# Design review: a minibinder for a Halolamina twin-arginine translocation signal domain-containing protein

Target sequence, possibly one domain of the protein: MDDRTITRRDALRIGGAAAVAGVAGCSGGIAGSANATVYGQWTPEREGSGADQGGESMRAMQPADLDENRHTLGDRYDLMAAFLEPPVPTMAFGELDSVYYNGSWTSSLYGVEAEFDQSAMVAAYQDELDAETVNSTYSGYELYRVDATLSSYLVGVADGRIAIAAAGDQDRAAMESLIDAREDGDRRVGSDGPLASIQSAVGQESYTQVSIGDDVGIEVGETAPTAVATGFSVADSEEDLLSITSGFVLPETVTDPEAAVEARVEADASVGVLDYGDADVSTESGVVVATQERHVDDALAF

Starting minibinder, 75 residues: MPKFEDEEEVREFLYEASKKMKRMLKKYSNGDISDEKIRRILKLFYQVLRRELKKQGIDVSDELMDDIIDEVMSE

The predicted pose of the binder on its target:
Amino acid sequence: MDDRTITRRDALRIGGAAAVAGVAGCSGGIAGSANATVYGQWTPEREGSGADQGGESMRAMQPADLDENRHTLGDRYDLMAAFLEPPVPTMAFGELDSVYYNGSWTSSLYGVEAEFDQSAMVAAYQDELDAETVNSTYSGYELYRVDATLSSYLVGVADGRIAIAAAGDQDRAAMESLIDAREDGDRRVGSDGPLASIQSAVGQESYTQVSIGDDVGIEVGETAPTAVATGFSVADSEEDLLSITSGFVLPETVTDPEAAVEARVEADASVGVLDYGDADVSTESGVVVATQERHVDDALAF
Amino acid sequence: MPKFEDEEEVREFLYEASKKMKRMLKKYSNGDISDEKIRRILKLFYQVLRRELKKQGIDVSDELMDDIIDEVMSE
Repeated sequence: MDDRTITRRDALRIGGAAAVAGVAGCSGGIAGSANATVYGQWTPEREGSGADQGGESMRAMQPADLDENRHTLGDRYDLMAAFLEPPVPTMAFGELDSVYYNGSWTSSLYGVEAEFDQSAMVAAYQDELDAETVNSTYSGYELYRVDATLSSYLVGVADGRIAIAAAGDQDRAAMESLIDAREDGDRRVGSDGPLASIQSAVGQESYTQVSIGDDVGIEVGETAPTAVATGFSVADSEEDLLSITSGFVLPETVTDPEAAVEARVEADASVGVLDYGDADVSTESGVVVATQERHVDDALAF
Repeated sequence: MPKFEDEEEVREFLYEASKKMKRMLKKYSNGDISDEKIRRILKLFYQVLRRELKKQGIDVSDELMDDIIDEVMSE
């Protein structure tokens, strides 16, 4: 009765290779790669359908880790759960091992990893969400359509993985590209230099957001970075401290990227804006990295 | 995040998003959540939305945010 010792987190550290950068170095034979991050594993390589929009934002999180620190995160956890929870029946947000979210004005994509029985999950989609088979599988994912109040979406269920795509007439193409990234390695990180640099320098926190292109939305000096990442993990649950890491990939035209980011940090601090204020700035493999610790109540980043 | 062309569209979006967030919070709490906590979480939510709207060059004032939260909470 006392040997229920393998928790979801322990199983992830011992056997789970797909979702958590921290596991990559522990597998004994180095099964990990530059693609160990949640956003690295799920962001599709396929151009065209999203490239014409000029930018992309993606969120990658480890909800089970966030839930373990729920007390410290407080209202922030409840906001994240309410805002970002994928439609996965029978499992709470905090029971999910990883969630990838890539949303734009025209599409929403989720990649989910969790421990569940595939047949039971399919039955739950059919019974609780009225999912209807589209009589198709793709790379081991059984595909269903769910009609929600405001939209319909495709869901693909495989062993330990769920893919969700809402992209209108492009639902199937978006679903297949999402699955190809996760299962076949057709990943943006393999062809997008700024995203690859972010993965290498910043890695994966309990929550990480990455924006590229026009979706970056900030300026450093007189120009916009080509990619920005921001992530956090709980650094000290007794002191309610978050560790916050941001990465900036600047255009080649910027001659001193570290100084430009330091100036942004100083500007944020001087006017009481704390997005990057008082961060320690360094450079890792061409990415300027800003790190800070913040009390949960003082952190403005999601 | 939708692209917006005028302030009325932004206000309507913020109002509807706030109503949806309040509804989701009540669902996840099984109805056991105080109005004070809902207000705190809606303020956090607006900080997220404000940042995203800033990317479109749209500034959302604290006064507008508070007015919308008050309207949502009065329902």

The site centers on a target helix that presents acidic D75 and D78, followed by nonpolar L79, A81, A82 and F83. Binder helix 1 covers the nonpolar stretch, while helix 2 pairs with the aspartates and extends to the target's C-terminal residues, L300 to F302. All structures and binding changes here are computed predictions, not measurements.

## 1. R40A/I41T/R51Y

The predicted effect of R40A/I41T/R51Y on binding is strongly negative. In starting helix 2, R40 and R51 form salt bridges with target D75 and D275 respectively, and I41 rests against target D75 and L79. The mutant cannot be placed reliably, plausibly because it loses two positive charges and makes a packing residue more polar. The starting design stays.

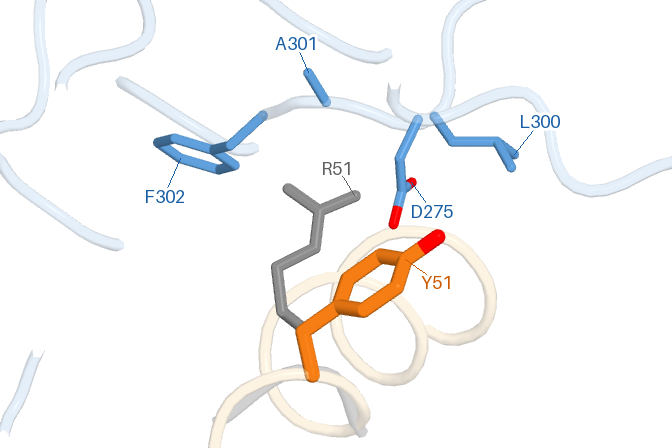
R51Y laid onto the earlier pose near target D275, L300 and F302, with the old side chain gray, the new one orange and target residues blue. The close-ups each come from a single predicted structure, whose polar contacts are dashed; the description keeps to bonds found in a majority of the models.

## 2. S29F

The bottom line on S29F is improved predicted binding. Serine at this helix 1 position has no lasting contact, whereas phenylalanine lies against target D78, and the pose shifts. The ring probably adds contact area, since even an aspartate offers carbon atoms to pack against. S29F is carried forward.

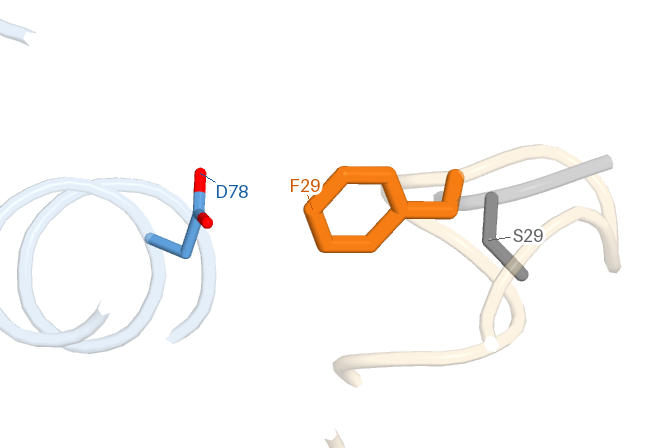
S29F beside target D78.

## 3. P2I/Y28R/D59N

If the binder takes on P2I/Y28R/D59N, its engagement with the target is expected to be enhanced. On helix 1, R28 keeps the tyrosine's contacts with target A81 and A82 and adds a salt bridge to target E85. In the binder's loops, I2 meets target W105 as the proline does, and position 59 stays off the interface.

The pose adjusts, with gains that include binder F13 against target W105 and losses that include binder M24 against target F83. Arginine's nonpolar stem and charged tip may suit this spot, but its contribution is not isolated. All three substitutions are kept.

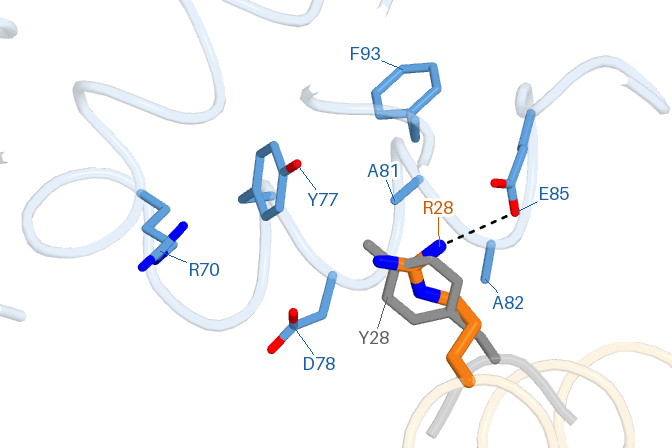
Y28R among target residues including R70, A81, A82 and E85.

## 4. L25M/R40N/F45L

L25M/R40N/F45L seems to hurt predicted binding badly. In the best design so far, helix 1 residue L25 touches target A82. On helix 2, R40 pairs with target D75, and F45 covers target L79 and F83. No dependable pose emerges for the mutant. Losing the charge or the broad aromatic face could explain this, as could the more flexible methionine. None is kept.

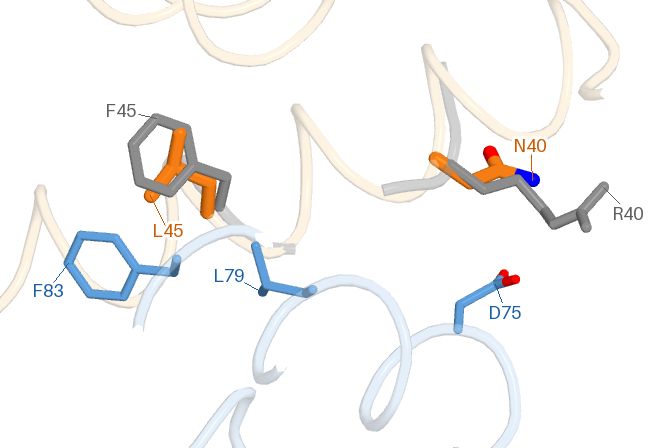
F45L and R40N superimposed on the earlier pose, with target D75, L79 and F83.

## 5. L44W

Against the best design so far, L44W is predicted to bind far more weakly. Binder L44, on helix 2, sits against target D75, and with tryptophan there the binder's placement becomes uncertain. The large indole probably cannot fit where the helices meet. Leucine stays.

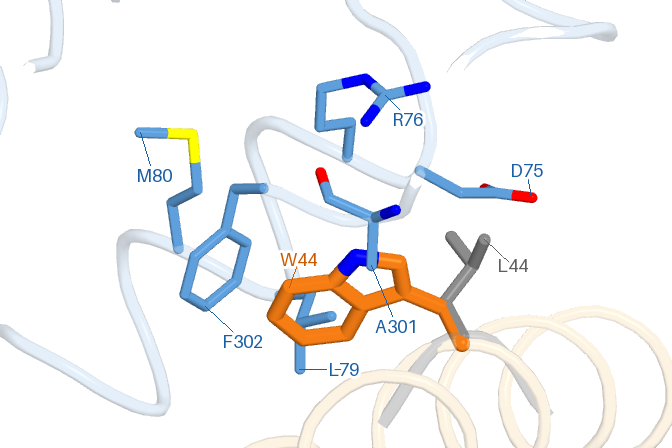
L44W laid onto the earlier pose near target D75, R76, L79 and F302.

## 6. R40N/V48T

The modelled effect of R40N/V48T on binding is sharply negative. Both positions lie on helix 2, where R40 bridges to target D75 and V48 nestles against target F83 and F302. Asparagine cannot form that ion pair, and threonine, although close to valine in shape, would bring a hydroxyl into an aromatic patch. Without a reliable pose, either explanation remains an inference. The mutant is dropped.

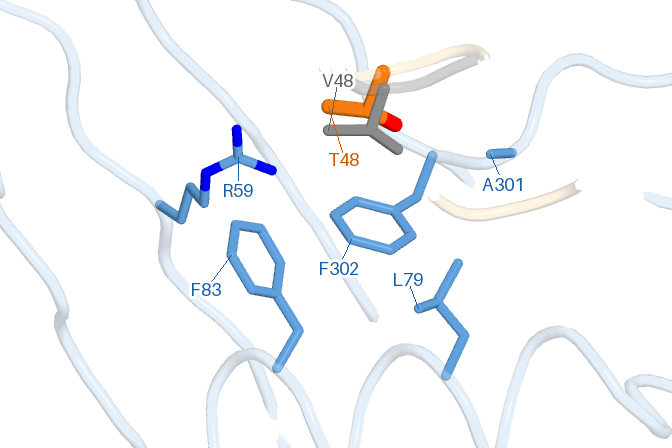
V48T overlaid on the earlier pose, with target L79, F83 and F302.

## 7. F29Y/R40K/K55M

For F29Y/R40K/K55M, the bottom line is much poorer predicted binding. Before substitution, binder F29 contacts target D78 and binder R40 pairs with target D75. K55, late in helix 2, hydrogen-bonds to target S211 and touches target V216. The mutant's binding position is unresolved. Methionine lacks lysine's hydrogen-bonding amine, but the two conservative substitutions may also contribute. All three are set aside.

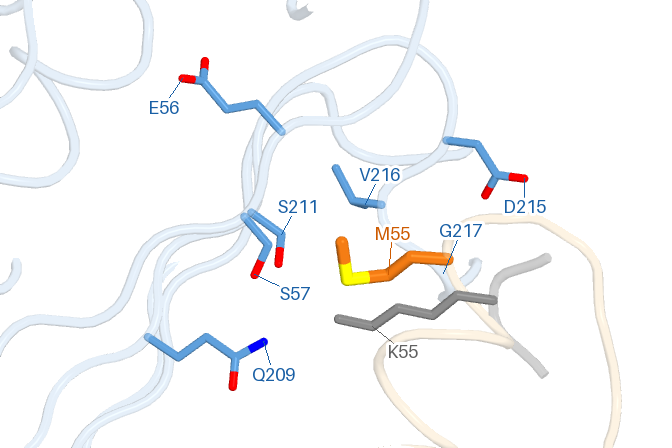
K55M with target residues including S211, D215, V216 and G217.

## 8. I2V/I41H/Q56Y

With I2V/I41H/Q56Y, the binder's engagement is expected to be severely impaired. In the best design so far, I2 leans on target W105, helix 2 residue Q56 grazes the same tryptophan, and I41 fits against target D75 and L79. The mutant yields no trustworthy pose. A polar histidine ring may fit poorly at position 41, though the substitutions near target W105 cannot be excluded. Nothing is carried forward.

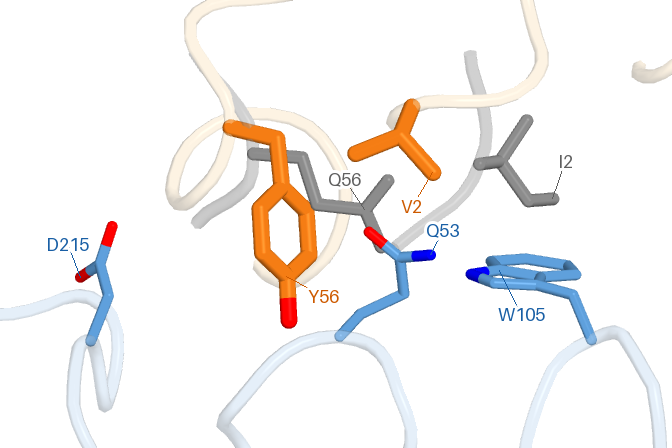
I2V and Q56Y placed on the earlier pose, with target Q53, W105 and D215.

## 9. M21K/L25E/R51P

M21K/L25E/R51P appears very damaging to modelled binding. Binder M21 and L25 together cover target L79, A82 and F83, while binder R51 hydrogen-bonds to the backbone of target F302. The mutant has no well-defined placement. Burying charges against the nonpolar patch is probably costly, and proline both removes the hydrogen-bonding side chain and tends to disrupt helices. The set is discarded.

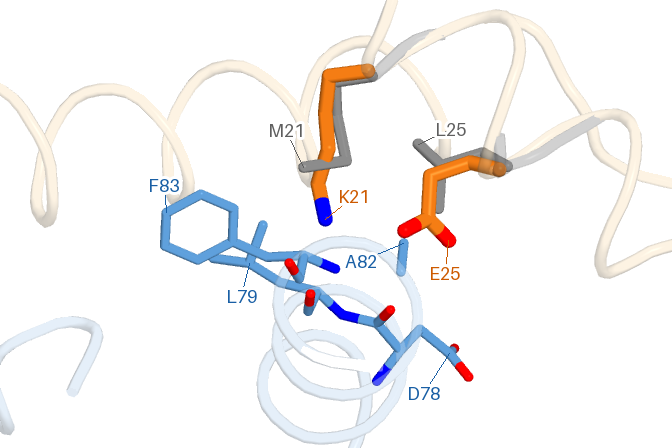
M21K and L25E laid onto the earlier pose, with target D78, L79, A82 and F83.

## 10. M1K/Q47E/Q56N

Compared with the best design so far, M1K/Q47E/Q56N is about equivalent in predicted binding. The binder's first residue trades packing against target Q53 for a hydrogen bond to the backbone of target D214. On helix 2, position 47 goes from brushing target L300 and A301 to brushing only A301, and position 56 leaves target W105. Binder M21 also loses target A82. These mostly peripheral changes may be minor or may cancel, and the mutant is not adopted.

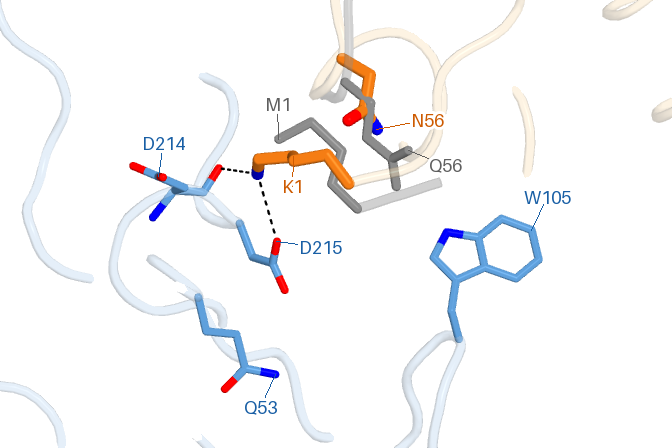
M1K and Q56N with target Q53, W105, D214 and D215.

## 11. Y15F/Q56S

The computed effect of Y15F/Q56S on binding is positive. Position 15, on helix 1, makes no persistent contact with either ring, and S56 gives up the glutamine's faint touch on target W105. As the pose shifts, binder F13, M21 and E52 lose contacts with target W105, A82 and R59 respectively. These contacts do not explain the gain. Both substitutions are carried forward.

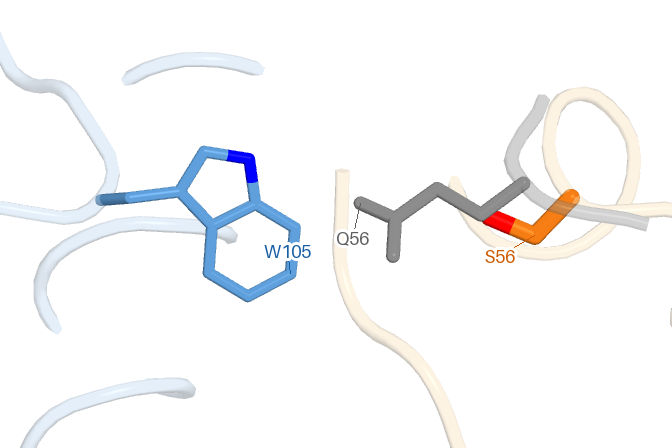
Q56S and target W105.

## 12. A17F/L25Y/K37E

A17F/L25Y/K37E comes down to far poorer predicted binding. Beforehand, A17 and L25 on helix 1 touch target L12 and A82 respectively, and K37 on helix 2 bridges to target D75 and D78. The mutant docks differently, with F17 on target L79, Y25 skimming target L300 and E37 unpaired. Repulsion from the aspartates and added bulk on helix 1 could each displace the binder. None is retained.

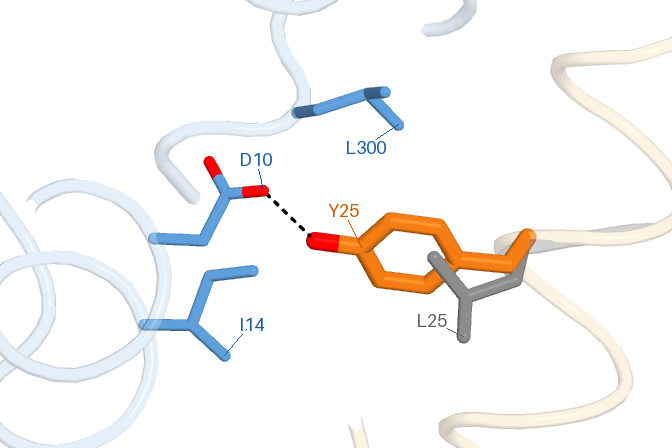
L25Y with the old binder laid onto the new pose, near target D10, I14 and L300.

## 13. F13T/I41V

If the binder adopts F13T/I41V, its engagement is predicted to be greatly impaired. In the best design so far, F13 on helix 1 meets target L12, and I41 meets target D75 and L79. The mutant takes another pose, moving T13 onto target A82 and F83 and leaving V41 without a stable partner. Shrinking both side chains may loosen the original fit. Neither substitution is kept.

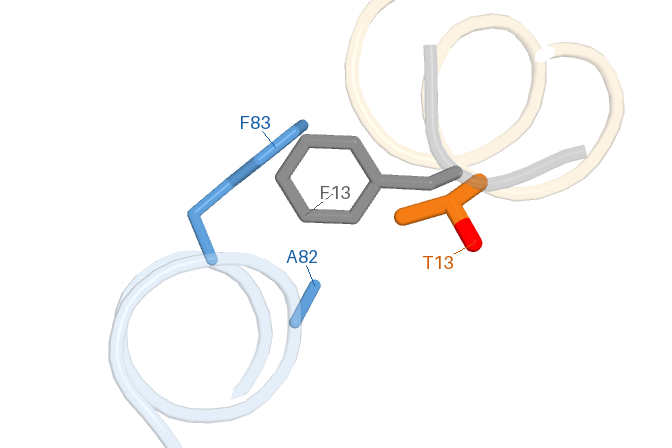
F13T with the old binder superimposed on the new pose, beside target A82 and F83.

## 14. E12V/M24F

E12V/M24F seems to cost a great deal of predicted binding. Both positions are on helix 1. V12 loses the glutamate's salt bridge to target R8, while F24 keeps the methionine's contact with target A82. The pose shifts, and binder F13 parts from target L12. The missing charge or the bulkier ring might unsettle the contact with the target's N-terminal region. The mutant is dropped.

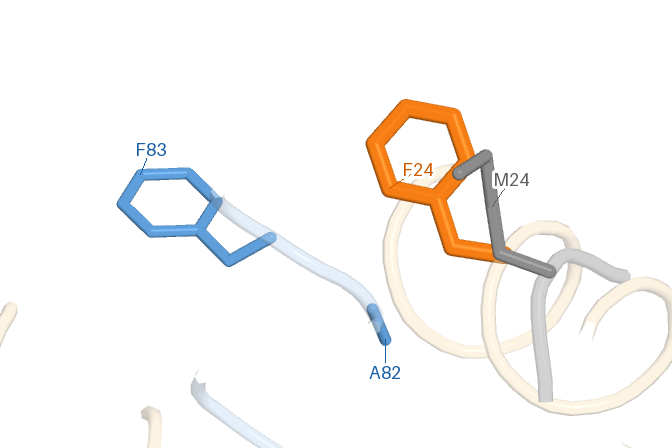
M24F beside target A82 and F83.

## 15. F13E

Relative to the best design so far, F13E gives weaker predicted binding. The phenylalanine rests on target L12, whereas glutamate finds no consistent partner, and the pose shifts. Although that target region is rich in arginine, this position apparently benefits more from nonpolar packing than from a negative charge. F13 stays.

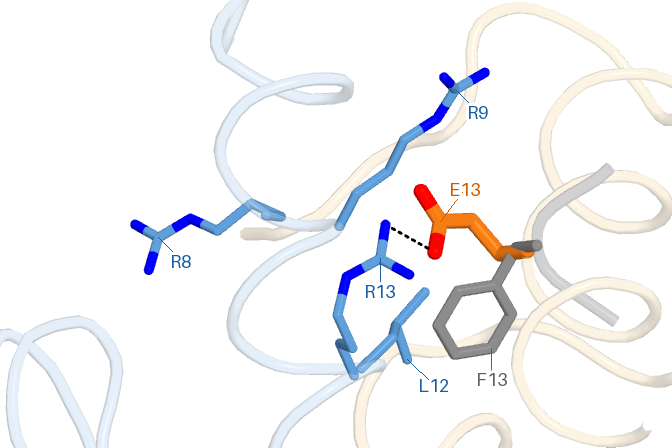
F13E with target R8, R9, L12 and R13.

## The resulting design and what the target wants

The overall best is mutant 11, which carries P2I/Y15F/Y28R/S29F/Q56S/D59N. It is predicted to bind far better than the starting design, and its interface is modelled with confidence.

Final sequence: MIKFEDEEEVREFLFEASKKMKRMLKKRFNGDISDEKIRRILKLFYQVLRRELKKSGINVSDELMDDIIDEVMSE

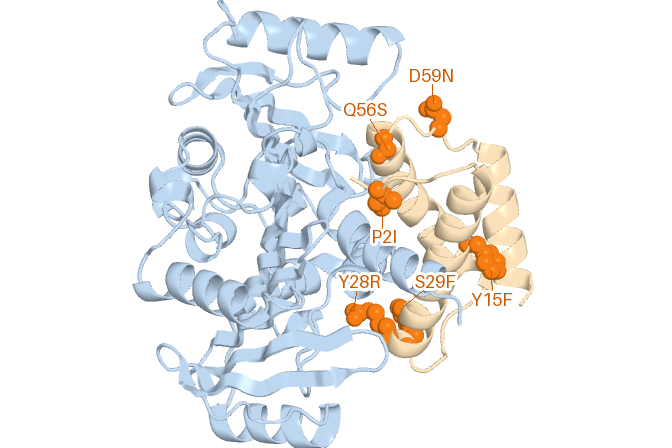
The final complex, with the target pale blue, the binder pale orange and side chains that differ from the start as orange spheres.

The predictions favor a closely fitted nonpolar core over the target helix from D75 to F83, built from binder M21, M24, L25, I41, L44 and F45. Binder V48 extends it to target V20 and F302. Phenylalanine at binder position 29, against target D78, is the only gain traced to a single substitution.

Around that core, they favor complementary charges: binder K37 and R40 facing the target's aspartates, and binder E9 and E12 facing its N-terminal arginines, R4 and R8. Nonpolar binder F13 and A17 cover target L12, and binder I2 meets target W105. The case for binder R28 is less certain, because in the final model it touches target A81 but lacks the E85 bridge and lies near the like charge of target R70.

The clearest things to avoid are tryptophan at binder position 44 and glutamate at 13, each tested alone. The predictions also disfavor every mutant that replaces binder L25, R40 or I41, even conservatively, and those that put charges in the core or remove the salt bridges of binder E12 or K37. Those substitutions always come with others, so their individual costs remain unknown.